# Side-chain substitutions in a nanobody against Clostridium MinC

The site on the septum formation inhibitor MinC from Clostridium posed a mixed chemical problem. Its strands and loops placed glutamates and arginines beside nonpolar side chains and exposed backbone, so a binder had to accommodate charge, shape and hydrogen bonding together.

Target sequence, possibly a single domain: MRRTVRSGQIINYPGNIVIIGDVNAGSEIYADGNIIVLGALKGYAHAGFGGNSKAIVAAFYLQPEILQIANVMTRSPEGSDKPQYPEVARVKGGTIIVEPYLPNKFI

Starting nanobody: QVQLQESGGGLVQAGSSLRLACAATGSFSSIYRMGWYRQAPGKQRGMVAIIRDDGSTDYADSVKGRFTISRDNAKNTVYLQMNSLKPEDTATYYCHAIVPLPGAPPNDLTQYWGQGTQVTVSS

Structure prediction before any mutation:
Amino acid sequence: MRRTVRSGQIINYPGNIVIIGDVNAGSEIYADGNIIVLGALKGYAHAGFGGNSKAIVAAFYLQPEILQIANVMTRSPEGSDKPQYPEVARVKGGTIIVEPYLPNKFI
Amino acid sequence: QVQLQESGGGLVQAGSSLRLACAATGSFSSIYRMGWYRQAPGKQRGMVAIIRDDGSTDYADSVKGRFTISRDNAKNTVYLQMNSLKPEDTATYYCHAIVPLPGAPPNDLTQYWGQGTQVTVSS
């Protein structure tokens, strides 16, 4: 998908989604699989909608209002610094963890 | 636990107005956001309107200019004023609330859904 997802837009797909563009506040993305944003993710993203806790959410700038993977839901911490690098979110130990994307991790 | 009770649905003619209400009751420290979602037969559930704890709102494109969400904080109740209703607005409307997860880190959340109220718009 090659565009900005603007406020008021809702994307729902029974698979993996790659967005080449930004996902703005006030938008919502739902996927049964992974959500990859080659841009800033600031809206609501729900990966693993059918309960797949192995799904991930990744973005160049991962700043979601709400992030959900399977049944685990969180918000960005107040006062957190703007990300300086791409990040990947996944469920580990029943919580969402966010880690830097390191280029050699995904070859 | 949070319970969400919707009211105000019904059968109306195209061009009419309806006002939905959703009252949140139960035990919670705060409500991060509340809103309305709708689902028509054969379609996936979609956001209609949301209102956050800071009062900011967002609307689906299909309802902008026709629907207005508002909140009475004293009653923990949200309202959806639906004007200029169209047959395409026919759906079950669900109240949705997002609250802090009790006993968890501050940014961990949970959600609740109402049972839904039917809105049917005939031509």

All structures and outcomes here were computed predictions, not laboratory measurements. Residues were numbered sequentially along each chain, without an antibody numbering scheme. Every substitution was made in the binder and compared with the reference, the best design up to that point.

## 1. Y32K and L109W

Tyr32 in CDR1 lay against target Ile66 and Arg75. Leu109 in CDR3 touched target Met73, Thr74 and Arg75 and made a backbone hydrogen bond to Met73. Predicted affinity fell sharply, and the complex could not be modelled reliably. Lysine may have repelled Arg75, or tryptophan may have been too bulky.

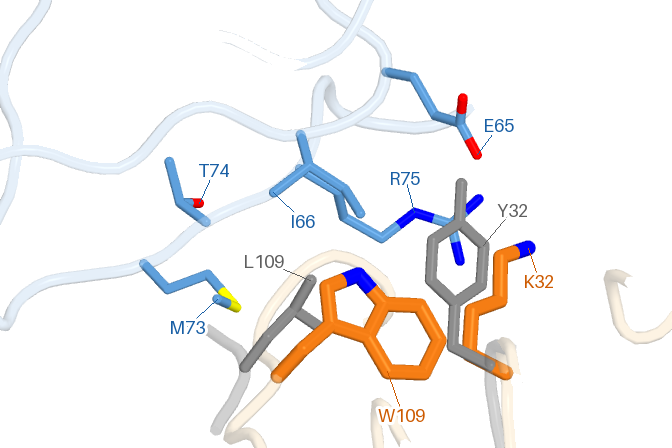
Y32K and L109W overlaid on the reference pose near target Ile66, Met73 and Arg75, with old side chains gray, new ones orange and target residues blue. Each close-up shows one of several predicted models, with close polar atoms joined by dashes; the text goes by what most predictions agree on, which may be fewer bonds.

## 2. Y32V and I98R

Tyr32, beside target Ile66 and Arg75, was changed along with CDR3 Ile98, which touched target Met73. The pair was predicted to impair binding severely and gave no dependable pose. Losing the ring or placing a charge against methionine could each have been responsible.

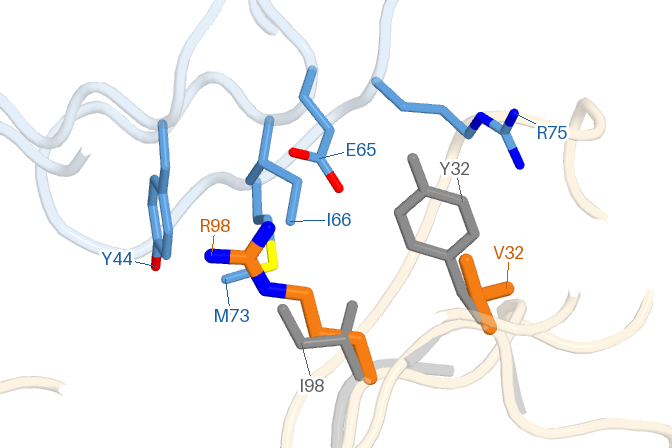
Y32V and I98R overlaid on the reference pose near target Ile66, Met73 and Arg75.

## 3. N107Y

Asn107 in CDR3 rested on target Arg75 and hydrogen-bonded through its backbone to Thr74 and Arg75. Predicted affinity was essentially unchanged, so the starting design remained the reference. Tyrosine kept these interactions and reached target Pro77, without evident benefit.

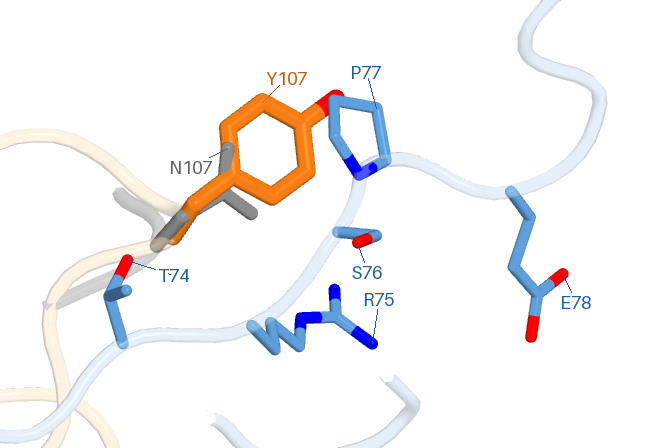
N107Y beside target Thr74, Arg75 and Pro77.

## 4. Y59D and N107Q

Tyr59 in CDR2 only grazed target Gly8, while Asn107 held target Thr74 and Arg75. Predicted affinity rose, and this variant became the reference. Asp59 remained peripheral, Gln107 kept the backbone bonds but stopped packing on Arg75, and binder Ile98 gained contact with target Ile66. The gain could not be assigned to either substitution.

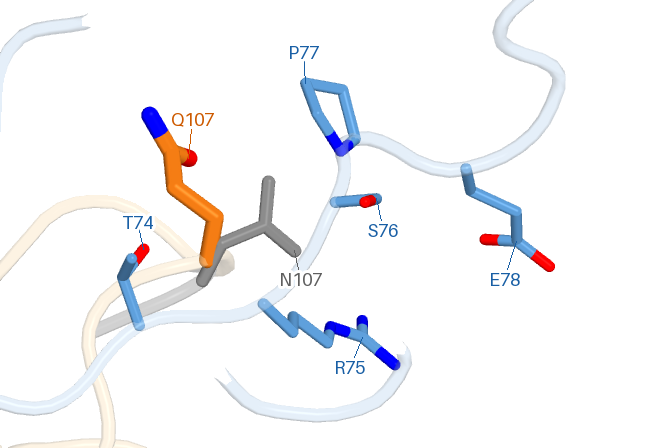
N107Q beside target Thr74, Arg75 and Pro77.

## 5. L109M

Leu109 lay along the target stretch from Met73 to Arg75. The substitution left predicted affinity about level and was not kept. Methionine reproduced leucine's contacts, probably because it is flexible, nonpolar and similar in size.

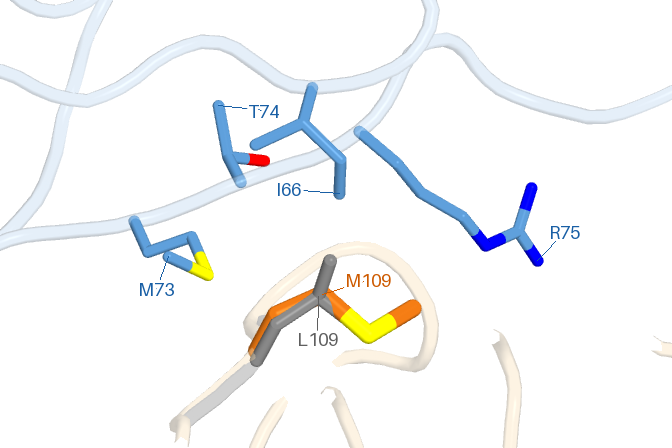
L109M beside target Ile66, Met73, Thr74 and Arg75.

## 6. Q107Y

Gln107 engaged target Thr74 and Arg75 through backbone hydrogen bonds. Predicted affinity was higher with tyrosine, which entered the reference. The ring packed on Arg75 and Pro77, both suitable partners for an aromatic face. Binder Arg33 also gained a salt bridge to target Glu65, and binder Asp108 a hydrogen bond to target Thr95. Tyr107 had been neutral alongside Tyr59 in trial 3, which suggested that position 59 mattered despite its marginal contact.

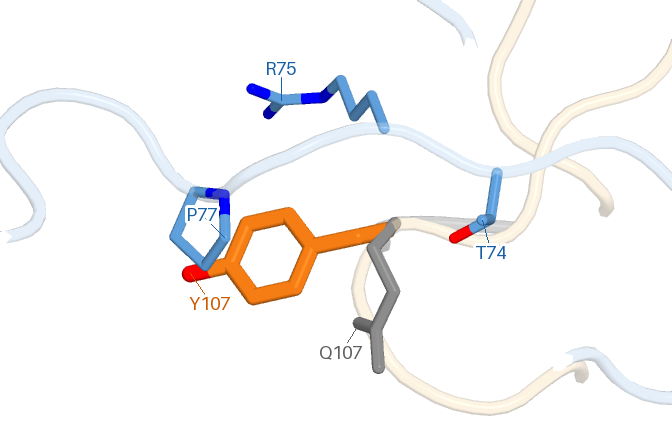
Q107Y beside target Thr74, Arg75 and Pro77.

## 7. Q111D

Gln111 in CDR3 rested against target Met73. Predicted affinity hardly moved, and glutamine was retained. Aspartate made the same contact, suggesting some tolerance of length and charge there.

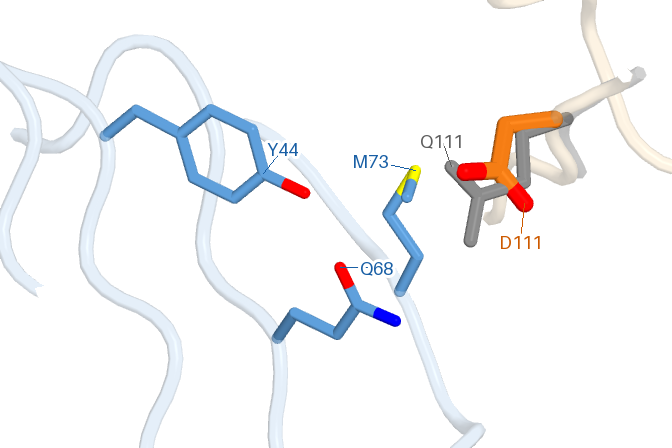
Q111D near target Tyr44, Gln68 and Met73.

## 8. D59N and D108Q

Asp59 skimmed target Gly8, and Asp108 in CDR3 hydrogen-bonded to target Thr95. Together the substitutions were predicted to improve binding, and both were carried forward. Asn59 stayed marginal, while Gln108 gave up the hydrogen bond and only brushed Met73, Thr74 and Thr95. Elsewhere, binder Lys64 bonded to the backbone of target Ser7, and binder Asp53 no longer sat close to target Glu78. Reduced negative charge may have helped near this partly acidic surface, but neither substitution was tested alone.

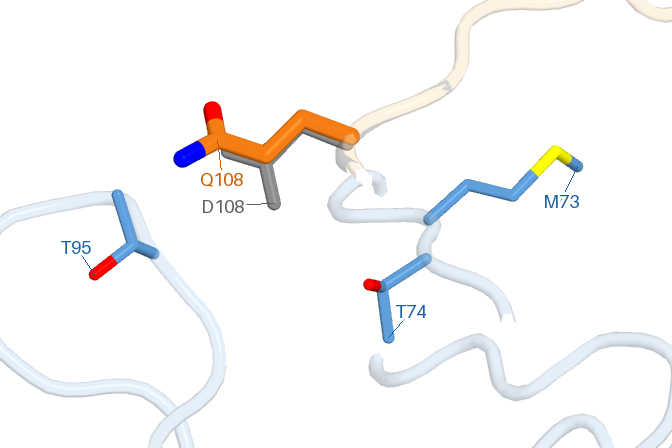
D108Q near target Met73, Thr74 and Thr95.

## 9. Y32F

In the current reference, Tyr32 packed on target Arg75 and hydrogen-bonded to the backbone of target Glu65. Predicted affinity was lower, and tyrosine stayed. Phenylalanine touched Ile66 and Arg75 but made no bond to Glu65, so the missing hydroxyl was the likely cause.

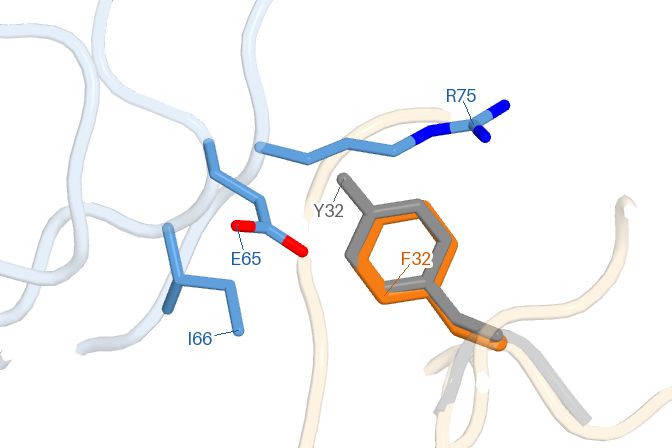
Y32F beside target Glu65, Ile66 and Arg75.

## 10. Y32F and T110S

Tyr32 linked target Glu65 and Arg75, whereas Thr110 in CDR3 had only slight contact with target Met73. This combination was predicted to impair binding and was dropped. Phe32 again lacked the Glu65 bond, Ser110 made no persistent contact, and binder Ile98 lost target Ile66. The hydroxyl missing at position 32 could have sufficed to explain the decline.

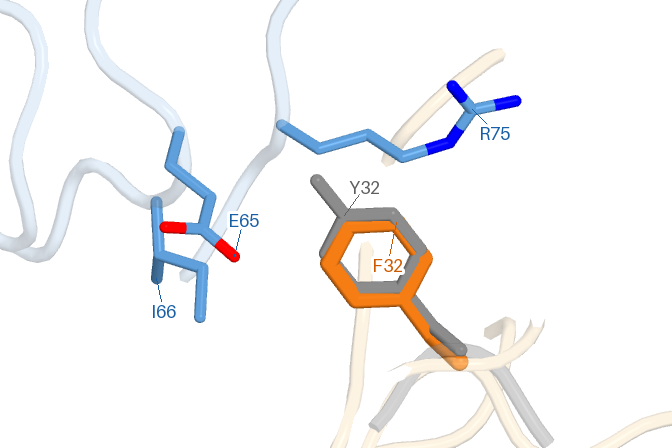
Y32F beside target Glu65, Ile66 and Arg75.

## 11. L109F and Q111D

Leu109 and Gln111 both packed on target Met73, with leucine also covering Thr74 and Arg75. Predicted affinity fell steeply, leaving the reference in place. Phe109 kept the backbone bond but lost Thr74, while Asp111 still touched Met73. Because Q111D had been neutral in an earlier background, a poorly fitting ring at position 109 was the likelier cause.

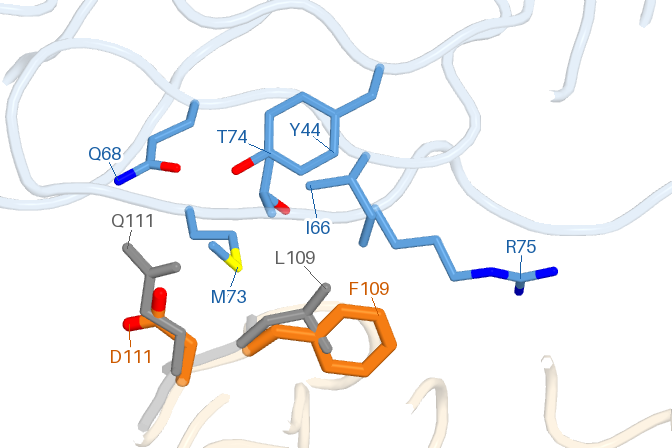
L109F and Q111D near target Met73, Thr74 and Arg75.

## 12. I98W and Y107D

Ile98 contacted target Ile66 and Met73, and the Tyr107 ring covered target Arg75 and Pro77. Predicted affinity was far lower, with no credible bound arrangement, and neither change was kept. Tryptophan may have crowded the nonpolar patch, and aspartate offered no ring for packing.

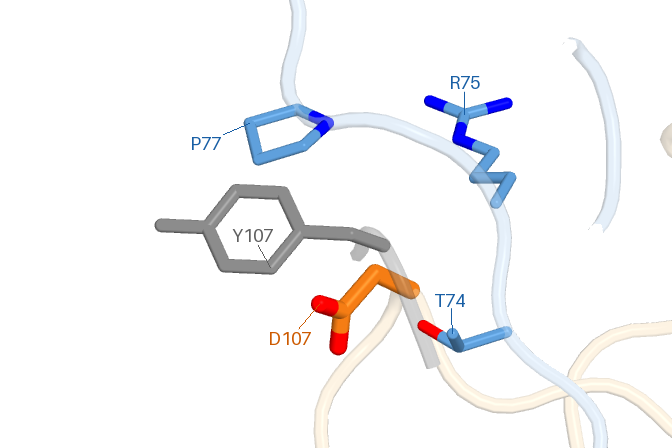
Y107D beside target Thr74, Arg75 and Pro77.

## 13. Q108L and L109G

Gln108 lightly touched target Met73, Thr74 and Thr95, while Leu109 packed along Met73 to Arg75. A large loss of affinity was predicted, and the variant was discarded. Its pose was uncertain, but glycine would be expected to remove packing and loosen the bonded backbone. An effect of Leu108 could not be excluded.

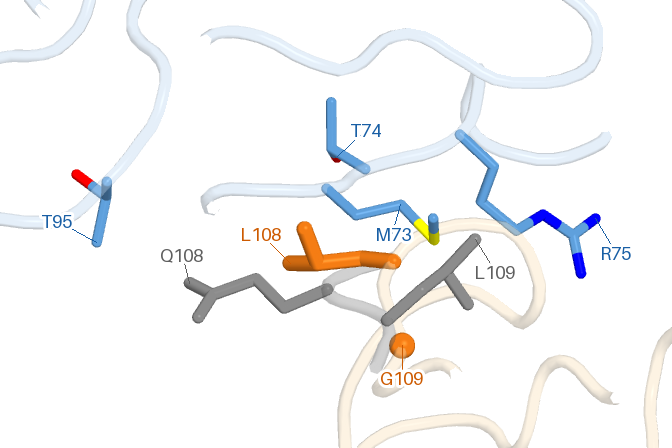
Q108L and L109G overlaid on the reference pose near target Met73, Thr74, Arg75 and Thr95.

## 14. L109I

Leu109, which covered target Met73, Thr74 and Arg75, was replaced by its isomer. Predicted affinity fell markedly, so leucine remained. Isoleucine kept those contacts and added Ile66, so its own contacts did not explain the loss. However, binder Arg33 lost its salt bridge to target Glu28, and binder Asp53 and Asp58 approached target Glu78 and Glu65, respectively. Branching next to the backbone may have shifted the whole interface.

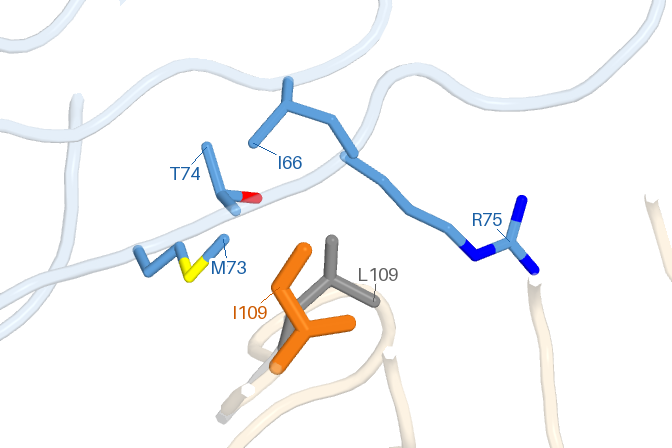
L109I beside target Ile66, Met73, Thr74 and Arg75.

## 15. R52N and Q111T

Arg52 in CDR2 formed a salt bridge with target Glu65, and Gln111 touched target Met73. The changes were predicted to impair binding greatly and were not adopted. No trustworthy pose emerged. Since position 111 had tolerated aspartate, loss of the arginine's charge and reach was the more plausible explanation, though unproven.

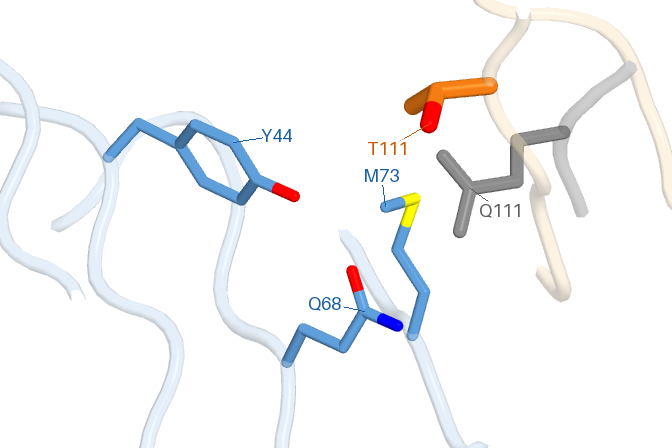
Q111T near target Tyr44, Gln68 and Met73.

## 16. N59R and T110V

Asn59 and Thr110 made only glancing contact with target Gly8 and Met73, respectively. Predicted affinity held steady, and so did the reference. Arg59 still only grazed Gly8 and Val110 had no stable partner, consistent with both lying at the rim.

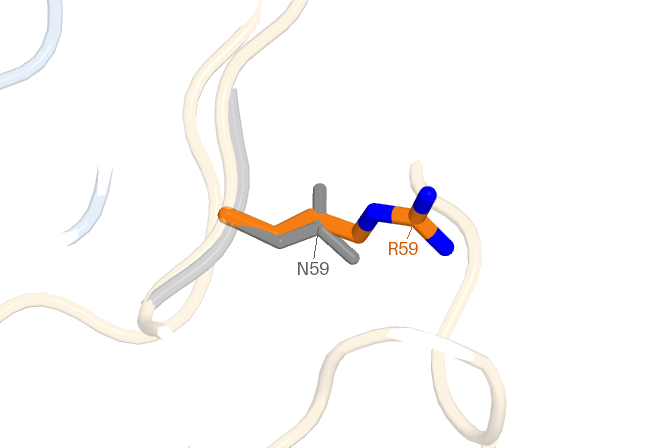
N59R, with no target residue close enough to be drawn.

## 17. D58W and L109R

Asp58 in CDR2 hydrogen-bonded to target Ser7 and touched Gly26, while Leu109 lay against target Met73 to Arg75. Predicted affinity was much lower, the binding mode was unresolved, and the pair was set aside. Tryptophan could have disrupted the Ser7 bond, and arginine would have brought a like charge toward Arg75.

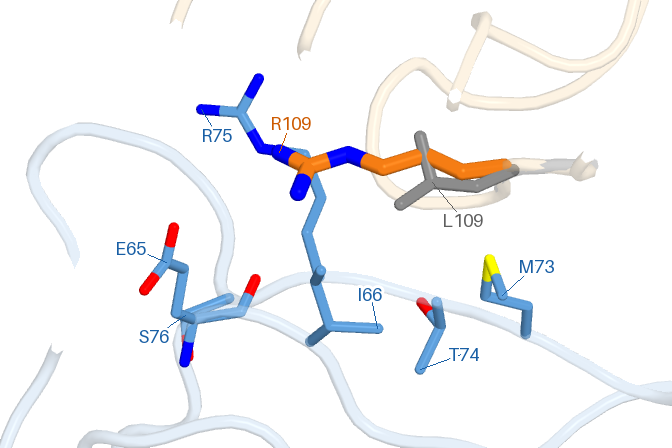
L109R overlaid on the reference pose near target Ile66, Met73 and Arg75.

## The final design and the target's preferences

The best design came from trial 8 and differed from the start by Y59N, N107Y and D108Q. Its predicted affinity was far higher than the starting design's, and its interface was modelled with confidence.

Final sequence: QVQLQESGGGLVQAGSSLRLACAATGSFSSIYRMGWYRQAPGKQRGMVAIIRDDGSTDNADSVKGRFTISRDNAKNTVYLQMNSLKPEDTATYYCHAIVPLPGAPPYQLTQYWGQGTQVTVSS

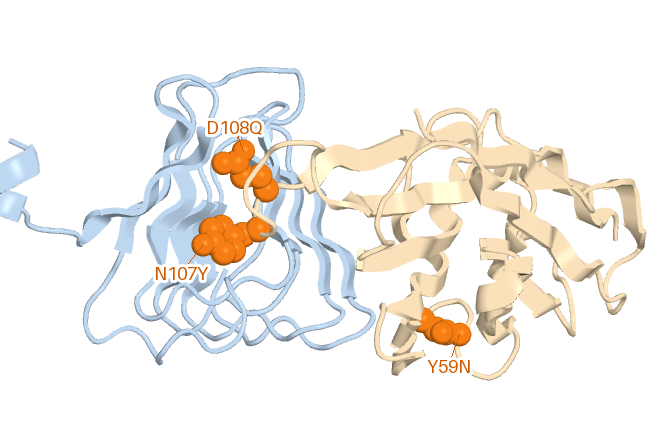
The final complex, with the target pale blue, the binder pale orange and side chains that differ from the start as orange spheres.

The predictions favored a CDR3 that bonded through binder residues 107 and 109 to the target's Met73 to Arg75 stretch. Position 109 suited leucine or methionine, and position 107 suited tyrosine over target Arg75 and Pro77, depending on background. Binder Tyr32 appeared to need its hydroxyl for the target Glu65 backbone, while binder Ile98 supplied compact nonpolar packing on target Ile66 and Met73.

In the final model, binder Arg33 paired with target Glu28 and Glu65, and binder Arg52 with Glu65. Binder Tyr37 and Met47 met target Glu28, and binder Asp58, Asp61 and Lys64 held the target's Arg6 to Gly8 loop, although none of these residues was varied alone. Binder positions 59, 110 and 111 allowed more variety, and neutral amides at 59 and 108 were jointly favored over aspartates.

The predictions argued most directly against isoleucine at 109 and phenylalanine at 32. On the weaker evidence of paired substitutions, they also disfavored aromatic, charged or absent side chains at 109, bulk or charge at 98, and removal of Arg52.